# A helical minibinder on the β-sheet of holo-[acyl-carrier-protein] synthase

A tyrosine stands at one end of this binding site, close to a pair of glutamates, with a stretch of β-sheet rich in aliphatic and small hydroxyl side chains running away from it. The target is holo-[acyl-carrier-protein] synthase from Bacillota.

Target sequence: MMIQTGIDLIEVARIAKSMQKQRFMQHVFSPQEQEMFEKRGKNPQTVAVNFAAKEALSKALGTGIRGFALNEISLLRDEFGKPYFQLSGKILEIVQKNRYKLSVSVTHTKEYASAVVVCYGGIEP

Starting binder, 85 residues: MSIKEKIKKVVKESGRKEFDKMFKKDLKKEGVPKKFIKIGLKVLDRHMKQVKNLSEEHRKKILSLLGILMFEKLVKVAKEEAAKN

A model of the two together, with the target as the first chain:
Amino acid sequence: MMIQTGIDLIEVARIAKSMQKQRFMQHVFSPQEQEMFEKRGKNPQTVAVNFAAKEALSKALGTGIRGFALNEISLLRDEFGKPYFQLSGKILEIVQKNRYKLSVSVTHTKEYASAVVVCYGGIEP
Amino acid sequence: MSIKEKIKKVVKESGRKEFDKMFKKDLKKEGVPKKFIKIGLKVLDRHMKQVKNLSEEHRKKILSLLGILMFEKLVKVAKEEAAKN
């Protein structure tokens, strides 16, 4: 079984500043994520966690991937509050073609957000 | 011995408790503040609980890979934080 990993750790304050820009929000986050943020009071920690998760997933999938937008990666919450990815576009195609399974975990403080992603499974030789 | 090789060895030969002990000790030696070490270990622990149904071999590989990446990231973030202050 193939295993690839990615992580990210960012300052919440950096995201709080960036989220004031509509262009940042539109380019980085999907409409579903933006709706979730609005319903959750636009909490900078939540936005930062979602940003960190996208960066972590991108790293787990590897370098050299081009032609995808970060808003093709959504980090949503299920009915129990557990985070999960919803993918579209090129990212979805890569995951489906390679039969990847994804696992994500996130946490934050007031000041920092972190995410880890494991990509596993795939086509074996 | 590099930190990559040290982490791989500790995870392979000793396991999670010894990994945590070495991780904390070596990050403190790098000057990483306790707050960064805590957040890094917390997210790693959450993930290892999610994959507890995988084989021991796969769990050890995941911990080793994530441990290396998190160690390097925490050192980098700590250096960036120190440059600001």

In the starting model, binder helix 3 lay along target residues S103 to T107 and reached that tyrosine, Y112. Helix 4 followed the target's N-terminal stretch from M1 to E11. Each mutant was made from, and compared with, the best design so far, called the reference. All structures, and whether each mutation helped or hurt binding, were computed predictions that no measurement has confirmed.

## 1. K35R and L66F

The modelled interface deteriorated when K35R in helix 3 was combined with L66F in helix 4. K35 had only grazed target Y112, whereas L66 had rested on target T5, V116 and V118. The mutant could not be placed reliably. A ring may be too bulky at position 66, but the pair does not separate the two effects.

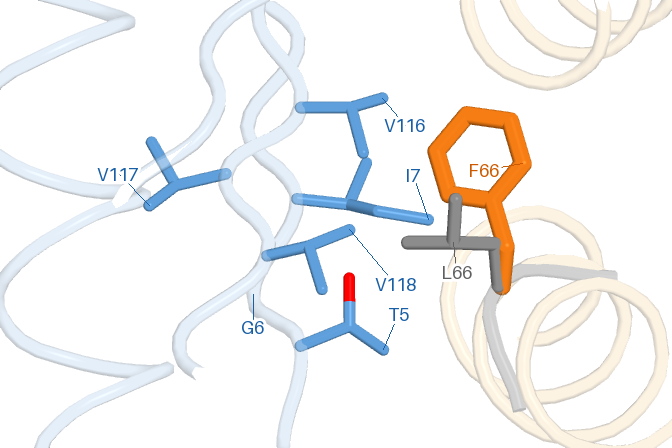
L66F beside target T5, V116 and V118, with the old side chain gray, the new one orange and target residues blue. These views use one predicted model apiece and draw its polar contacts as dashes; only those that persist from model to model count as bonds in the text.

## 2. E81I

With E81I, late in helix 4, the modelled interface deteriorated. The glutamate had hydrogen-bonded to target Y112, despite lying near the like charge of target E11. Isoleucine gave no dependable binding mode, suggesting that the polar contact was worth more than relief from the repulsion.

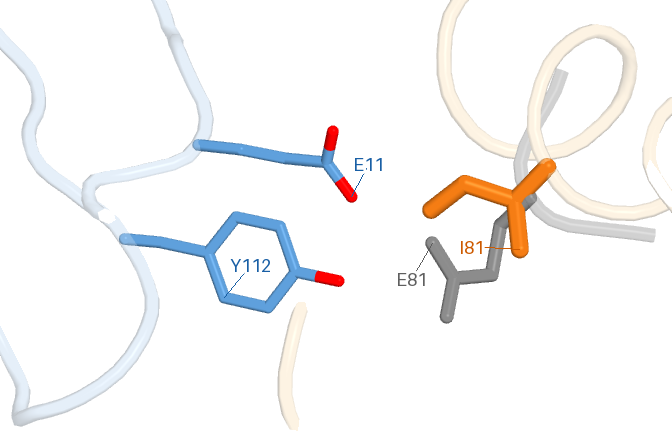
E81I with target E11 and Y112.

## 3. I39S

I39S, in helix 3, caused the modelled interface to deteriorate. Isoleucine had nestled among target L9, T107, Y112 and S114, and with serine the binder's position became uncertain. Serine is probably too small and polar to fill that space.

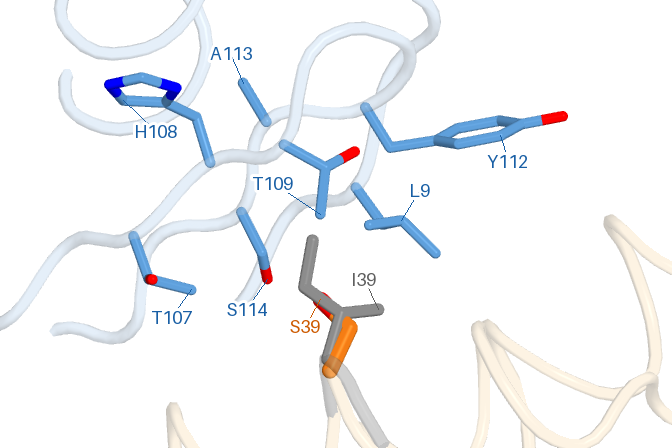
I39S laid onto the earlier design's pose, near target L9, T107, Y112 and S114.

## 4. L65F

The helix 4 mutation L65F made the modelled interface worse. Leucine had lain against target I3 and T5, while phenylalanine yielded no trustworthy complex. Both are hydrophobic, so the likelier difficulty was the broad, rigid ring.

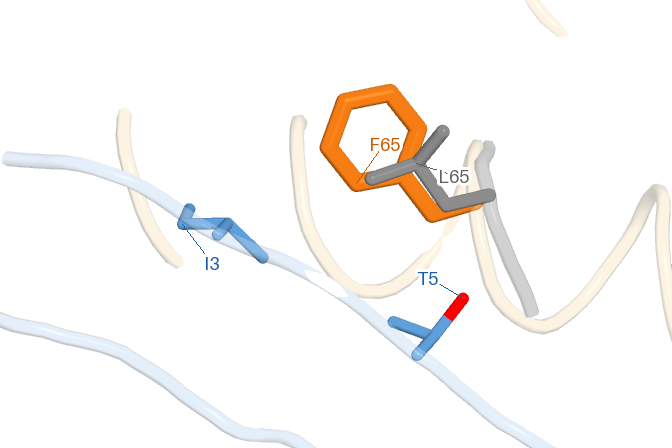
L65F next to target I3 and T5.

## 5. K73Y and V77W

K73Y and V77W put two aromatics on helix 4, and the modelled interface deteriorated. K73 had lain across target I7 and L9 and formed a salt bridge with D8, while V77 had touched target L9. No clear arrangement emerged for the mutant. Lost charge, added bulk or both could have been responsible, and the starting design remained the reference.

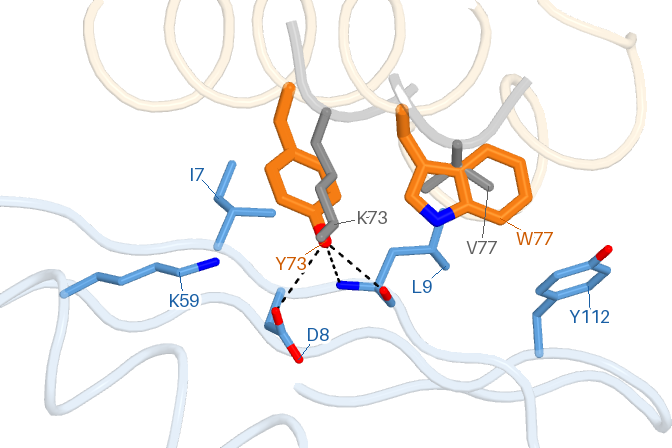
K73Y and V77W with target I7, D8, L9, K59 and Y112.

## 6. Q50N

Shortening a helix 3 amide with Q50N improved the modelled interface. Glutamine had hydrogen-bonded to target S105 and the backbone of V104, and asparagine kept only the S105 bond. The contacts therefore do not explain the gain, although a shorter side chain generally costs less to hold still. Q50N was carried forward.

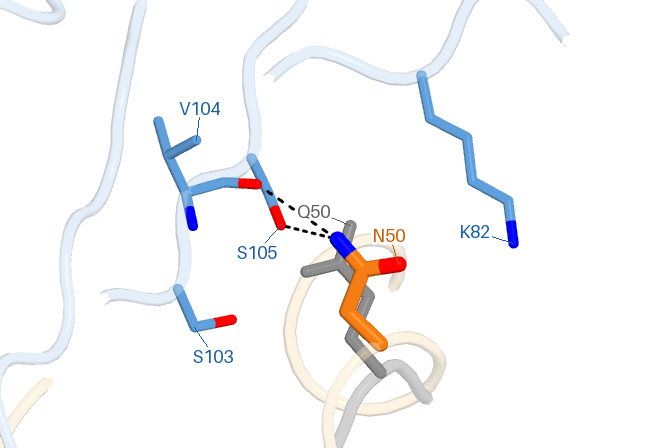
Q50N near target K82, S103, V104 and S105.

## 7. V43Y

The modelled interface deteriorated sharply with V43Y, in the middle of helix 3. Valine had sat against target V106, T107, S114 and V116, and the tyrosine mutant found no convincing fit. Where a helix lies this close to a sheet, a large ring would probably wedge the two apart.

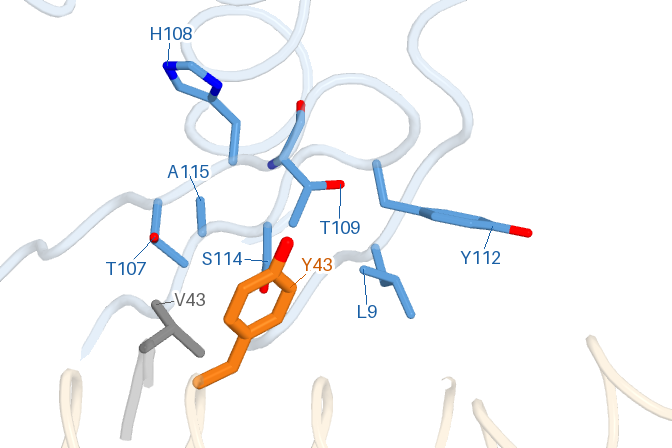
V43Y among target L9, T107, Y112 and S114.

## 8. K84R

K84R, at the end of helix 4, improved the modelled interface and joined Q50N in the reference. Lysine and arginine both formed a salt bridge with target E11. Arginine's longer reach and flat guanidinium group may have met that carboxylate with better geometry.

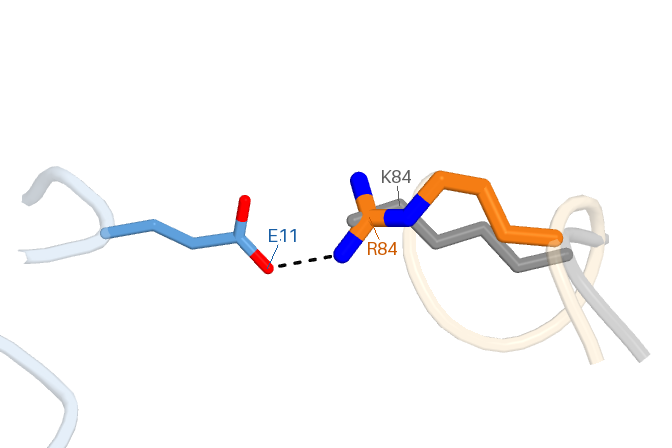
K84R with target E11.

## 9. H47E

After H47E in helix 3, the modelled interface deteriorated greatly. Histidine had covered target S103, V104, S105, V116 and V118, with a hydrogen bond to S105. The mutant docked differently, with E47 against target I7, salt-bridged to K59 and close to the like charge of D8. In this background, a carboxylate apparently could not hold the histidine's partly nonpolar site, and the mutation was not kept.

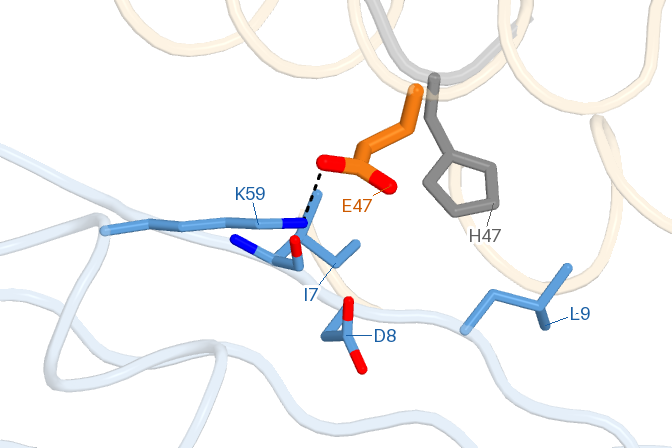
H47E with the old binder laid onto the new pose, beside target I7, D8, L9 and K59.

## 10. K73F

K73F in helix 4 brought a large deterioration of the modelled interface. Lysine had offered its aliphatic stem to target I7 and L9 and its charge to D8, albeit near target K59. With phenylalanine, the docking was unresolved. Together with the earlier K73Y double mutant, this suggests that a flexible cation suits the position better than a ring.

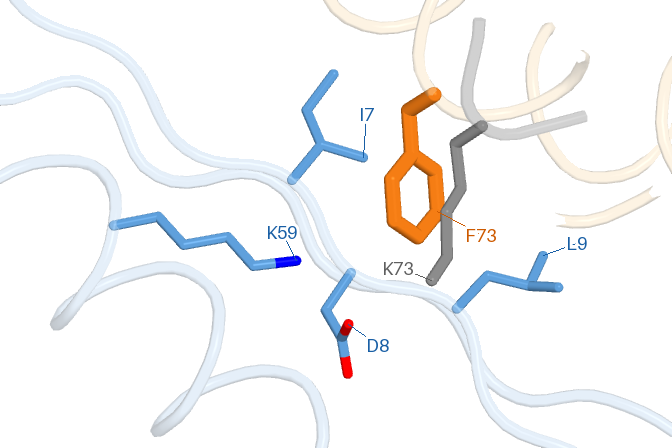
K73F alongside target I7, D8, L9 and K59.

## 11. F36L

The modelled interface improved greatly with F36L, early in helix 3. Leucine leaned on target Y112, as phenylalanine had, and the new contacts appeared elsewhere. Binder K35 gained packing and a salt bridge with target E111, and binder E81 settled against Y112. The smaller side chain may have let this end of the binder seat more closely. This mutant became the reference.

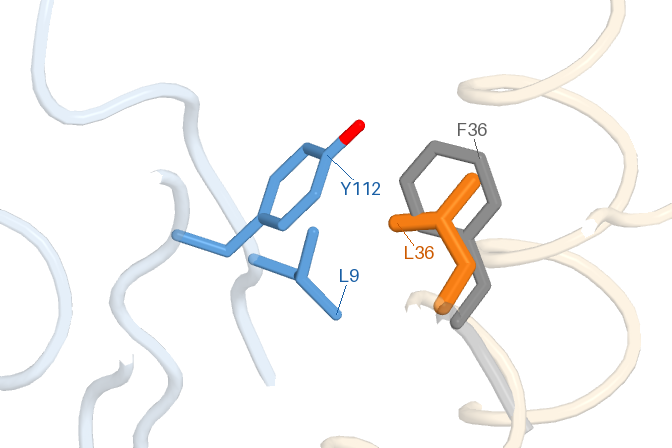
F36L next to target L9 and Y112.

## 12. H47E and V51L

Pairing H47E with V51L, a turn further along helix 3, improved the modelled interface, and both were carried forward. E47 stayed in the histidine's site, keeping hydrogen bonds to target S103 and S105 and adding bonding to the S105 backbone. V51 had only brushed target Y120, whereas L51 rested on V118.

Elsewhere, binder L36 reached target L9, and binder N50 bonded to the backbone of target V104. Binder K35 lost its packing on target E111, as did binder I39 on target T107 and H108. The contrast with H47E alone could reflect V51L, the F36L now in the reference, or both, so neither new mutation can take the credit by itself.

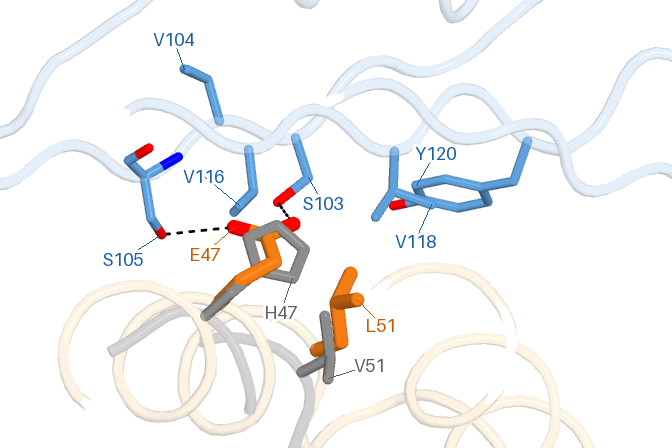
H47E and V51L with target S103, S105, V116, V118 and Y120.

## 13. L65E and L69Y

L65E and L69Y, both in helix 4, left the modelled interface about the same. Position 65 exchanged packing on target T5 for a hydrogen bond to it, and Y69 kept the leucine's contacts with target T5 and I7 but not G6. Binder E47 picked up target V104, while binder L36 lost target L9. Gains and losses may have balanced, and neither mutation was retained.

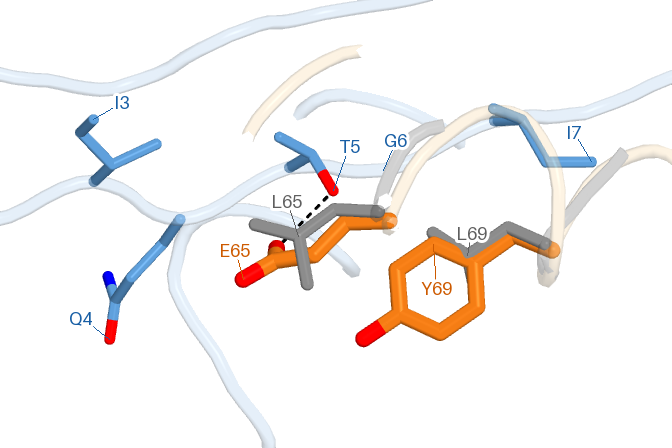
L65E and L69Y along target I3, T5, G6 and I7.

## 14. L51I

The modelled interface held roughly steady with L51I in helix 3. Isoleucine gave up the leucine's contact with target V118 and only skimmed S103. That V118 contact thus seemed dispensable, and is unlikely by itself to explain the gain in mutant 12. The reference kept leucine.

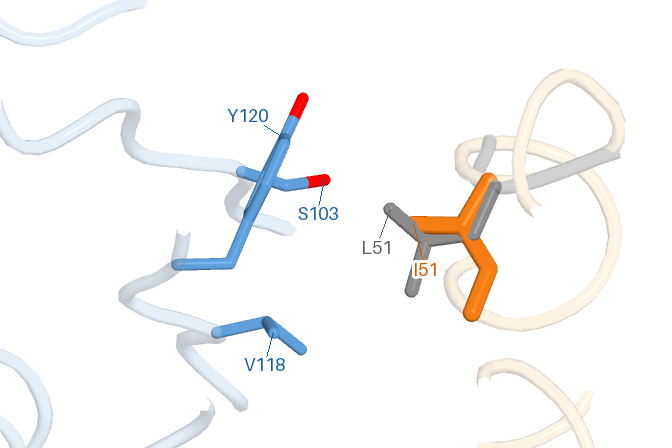
L51I near target S103, V118 and Y120.

## 15. R84Y

With R84Y at the end of helix 4, the modelled interface deteriorated severely. The salt bridge to target E11 disappeared, and tyrosine made no lasting contact in its place. Since lysine and arginine had both formed that bridge, positive charge was probably what mattered here.

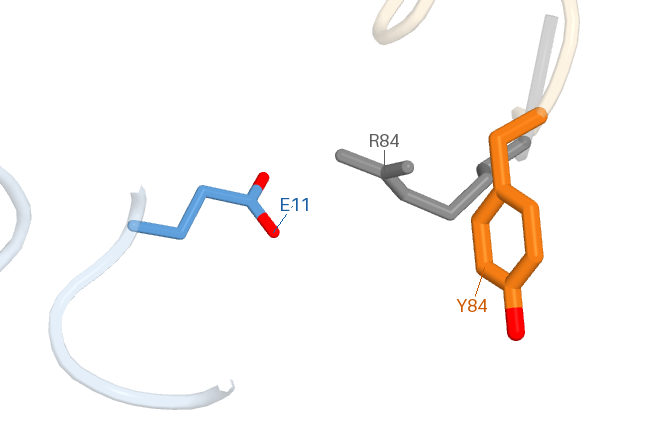
R84Y with target E11.

## 16. K35R

On its own, K35R in helix 3 made little difference to the modelled interface and was not adopted. The salt bridge to target E111 gave way to a glancing contact with Y112. Binder L74 and V77 gained contacts with target L9 and Y112, respectively, while binder L36 lost L9. The result points toward L66F as the liability in mutant 1, though the background had since changed.

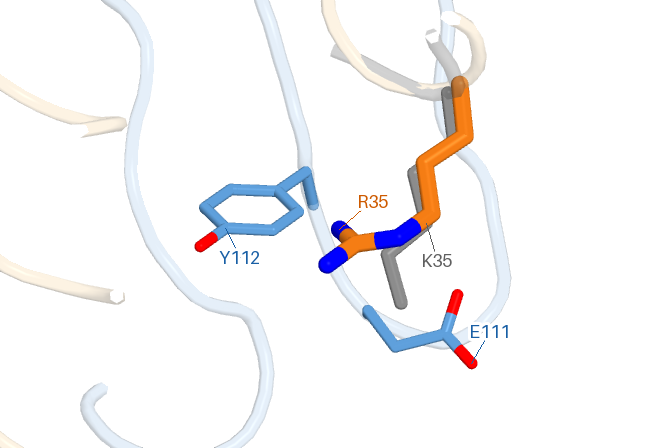
K35R beside target E111 and Y112.

## 17. H58D

H58D, near the start of helix 4, left the modelled interface essentially unchanged. Aspartate touched target M1 and I3 just as histidine had, suggesting that this peripheral contact did not depend on a ring. Histidine stayed in the reference.

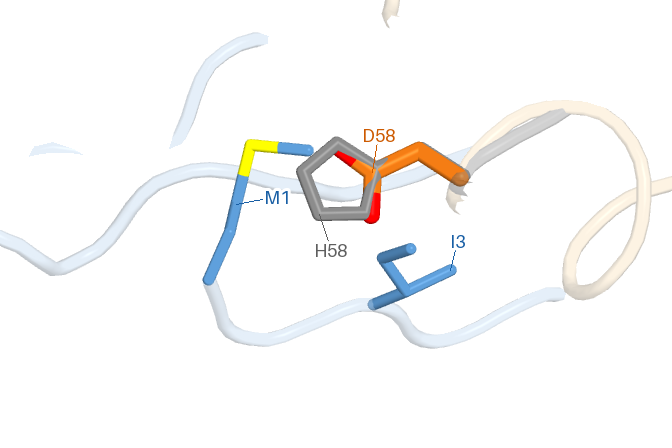
H58D with target M1 and I3.

## 18. L65K

The modelled interface neither clearly improved nor deteriorated with L65K in helix 4, so the reference stood. Leucine had contacted target T5, and lysine reached both I3 and T5, while binder E47 gained target V104. Lysine's methylenes presumably stood in for leucine. Position 65 appeared to accept flexible side chains of either charge more readily than phenylalanine.

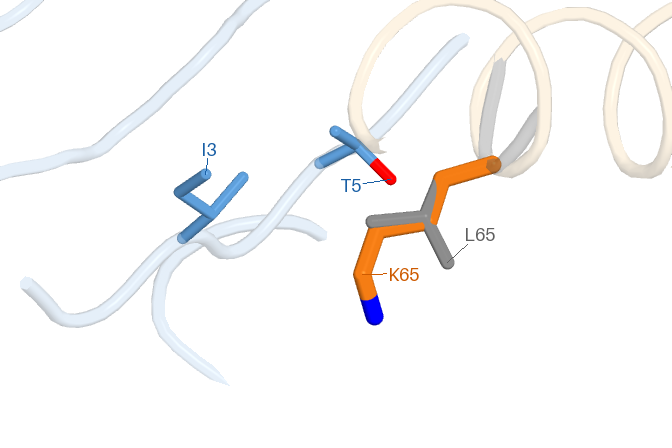
L65K next to target I3 and T5.

## The best design and what the target favors

The best design was mutant 12, which carried F36L, H47E, Q50N, V51L and K84R. Its modelled interface was greatly improved over the start and was predicted with confidence.

Final sequence: MSIKEKIKKVVKESGRKEFDKMFKKDLKKEGVPKKLIKIGLKVLDREMKNLKNLSEEHRKKILSLLGILMFEKLVKVAKEEAARN

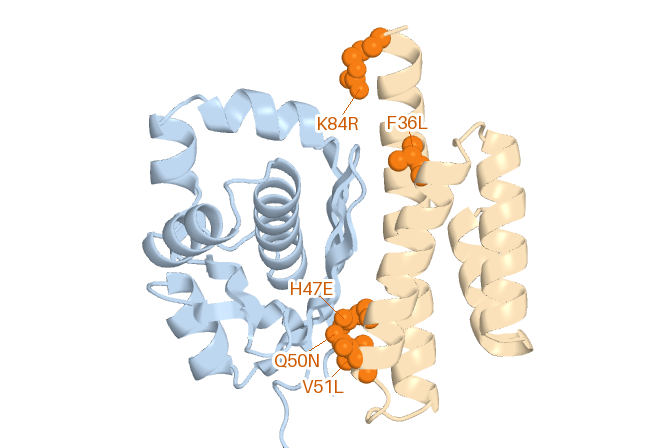
The whole final complex, with the target pale blue, the binder pale orange and side chains that differ from the start as orange spheres.

The predictions favor two helices laid on the sheet through aliphatic side chains. On binder helix 3, that means leucine at 36 against target L9 and Y112, isoleucine at 39 beside Y112, and a compact valine at 43 over target S114 to V116. On helix 4, binder I62, L66, L69, M70 and V77 cover target I3, T5, I7, L9, V116 and V118, although none of these binder positions was varied alone.

The favored polar contacts come from binder R46, E47 and N50, which hydrogen-bond along target S103 to V106. Asparagine was preferred to glutamine at 50, and glutamate at 47 was favorable only in the design that also had L36 and L51. Helix 4 is best served by lysine at 73 for target D8, glutamate at 81 for target Y112 and arginine at 84 for target E11. Binder positions 35, 51, 58 and 65 allow some latitude.

The predictions argue against removing the positive charge at 73 or 84, shrinking 39 to serine, or putting isoleucine at 81. They also disfavor aromatic rings at 36, 43, 65 and 73, and possibly at 66 and 77, although tyrosine at 69 was tolerated alongside L65E.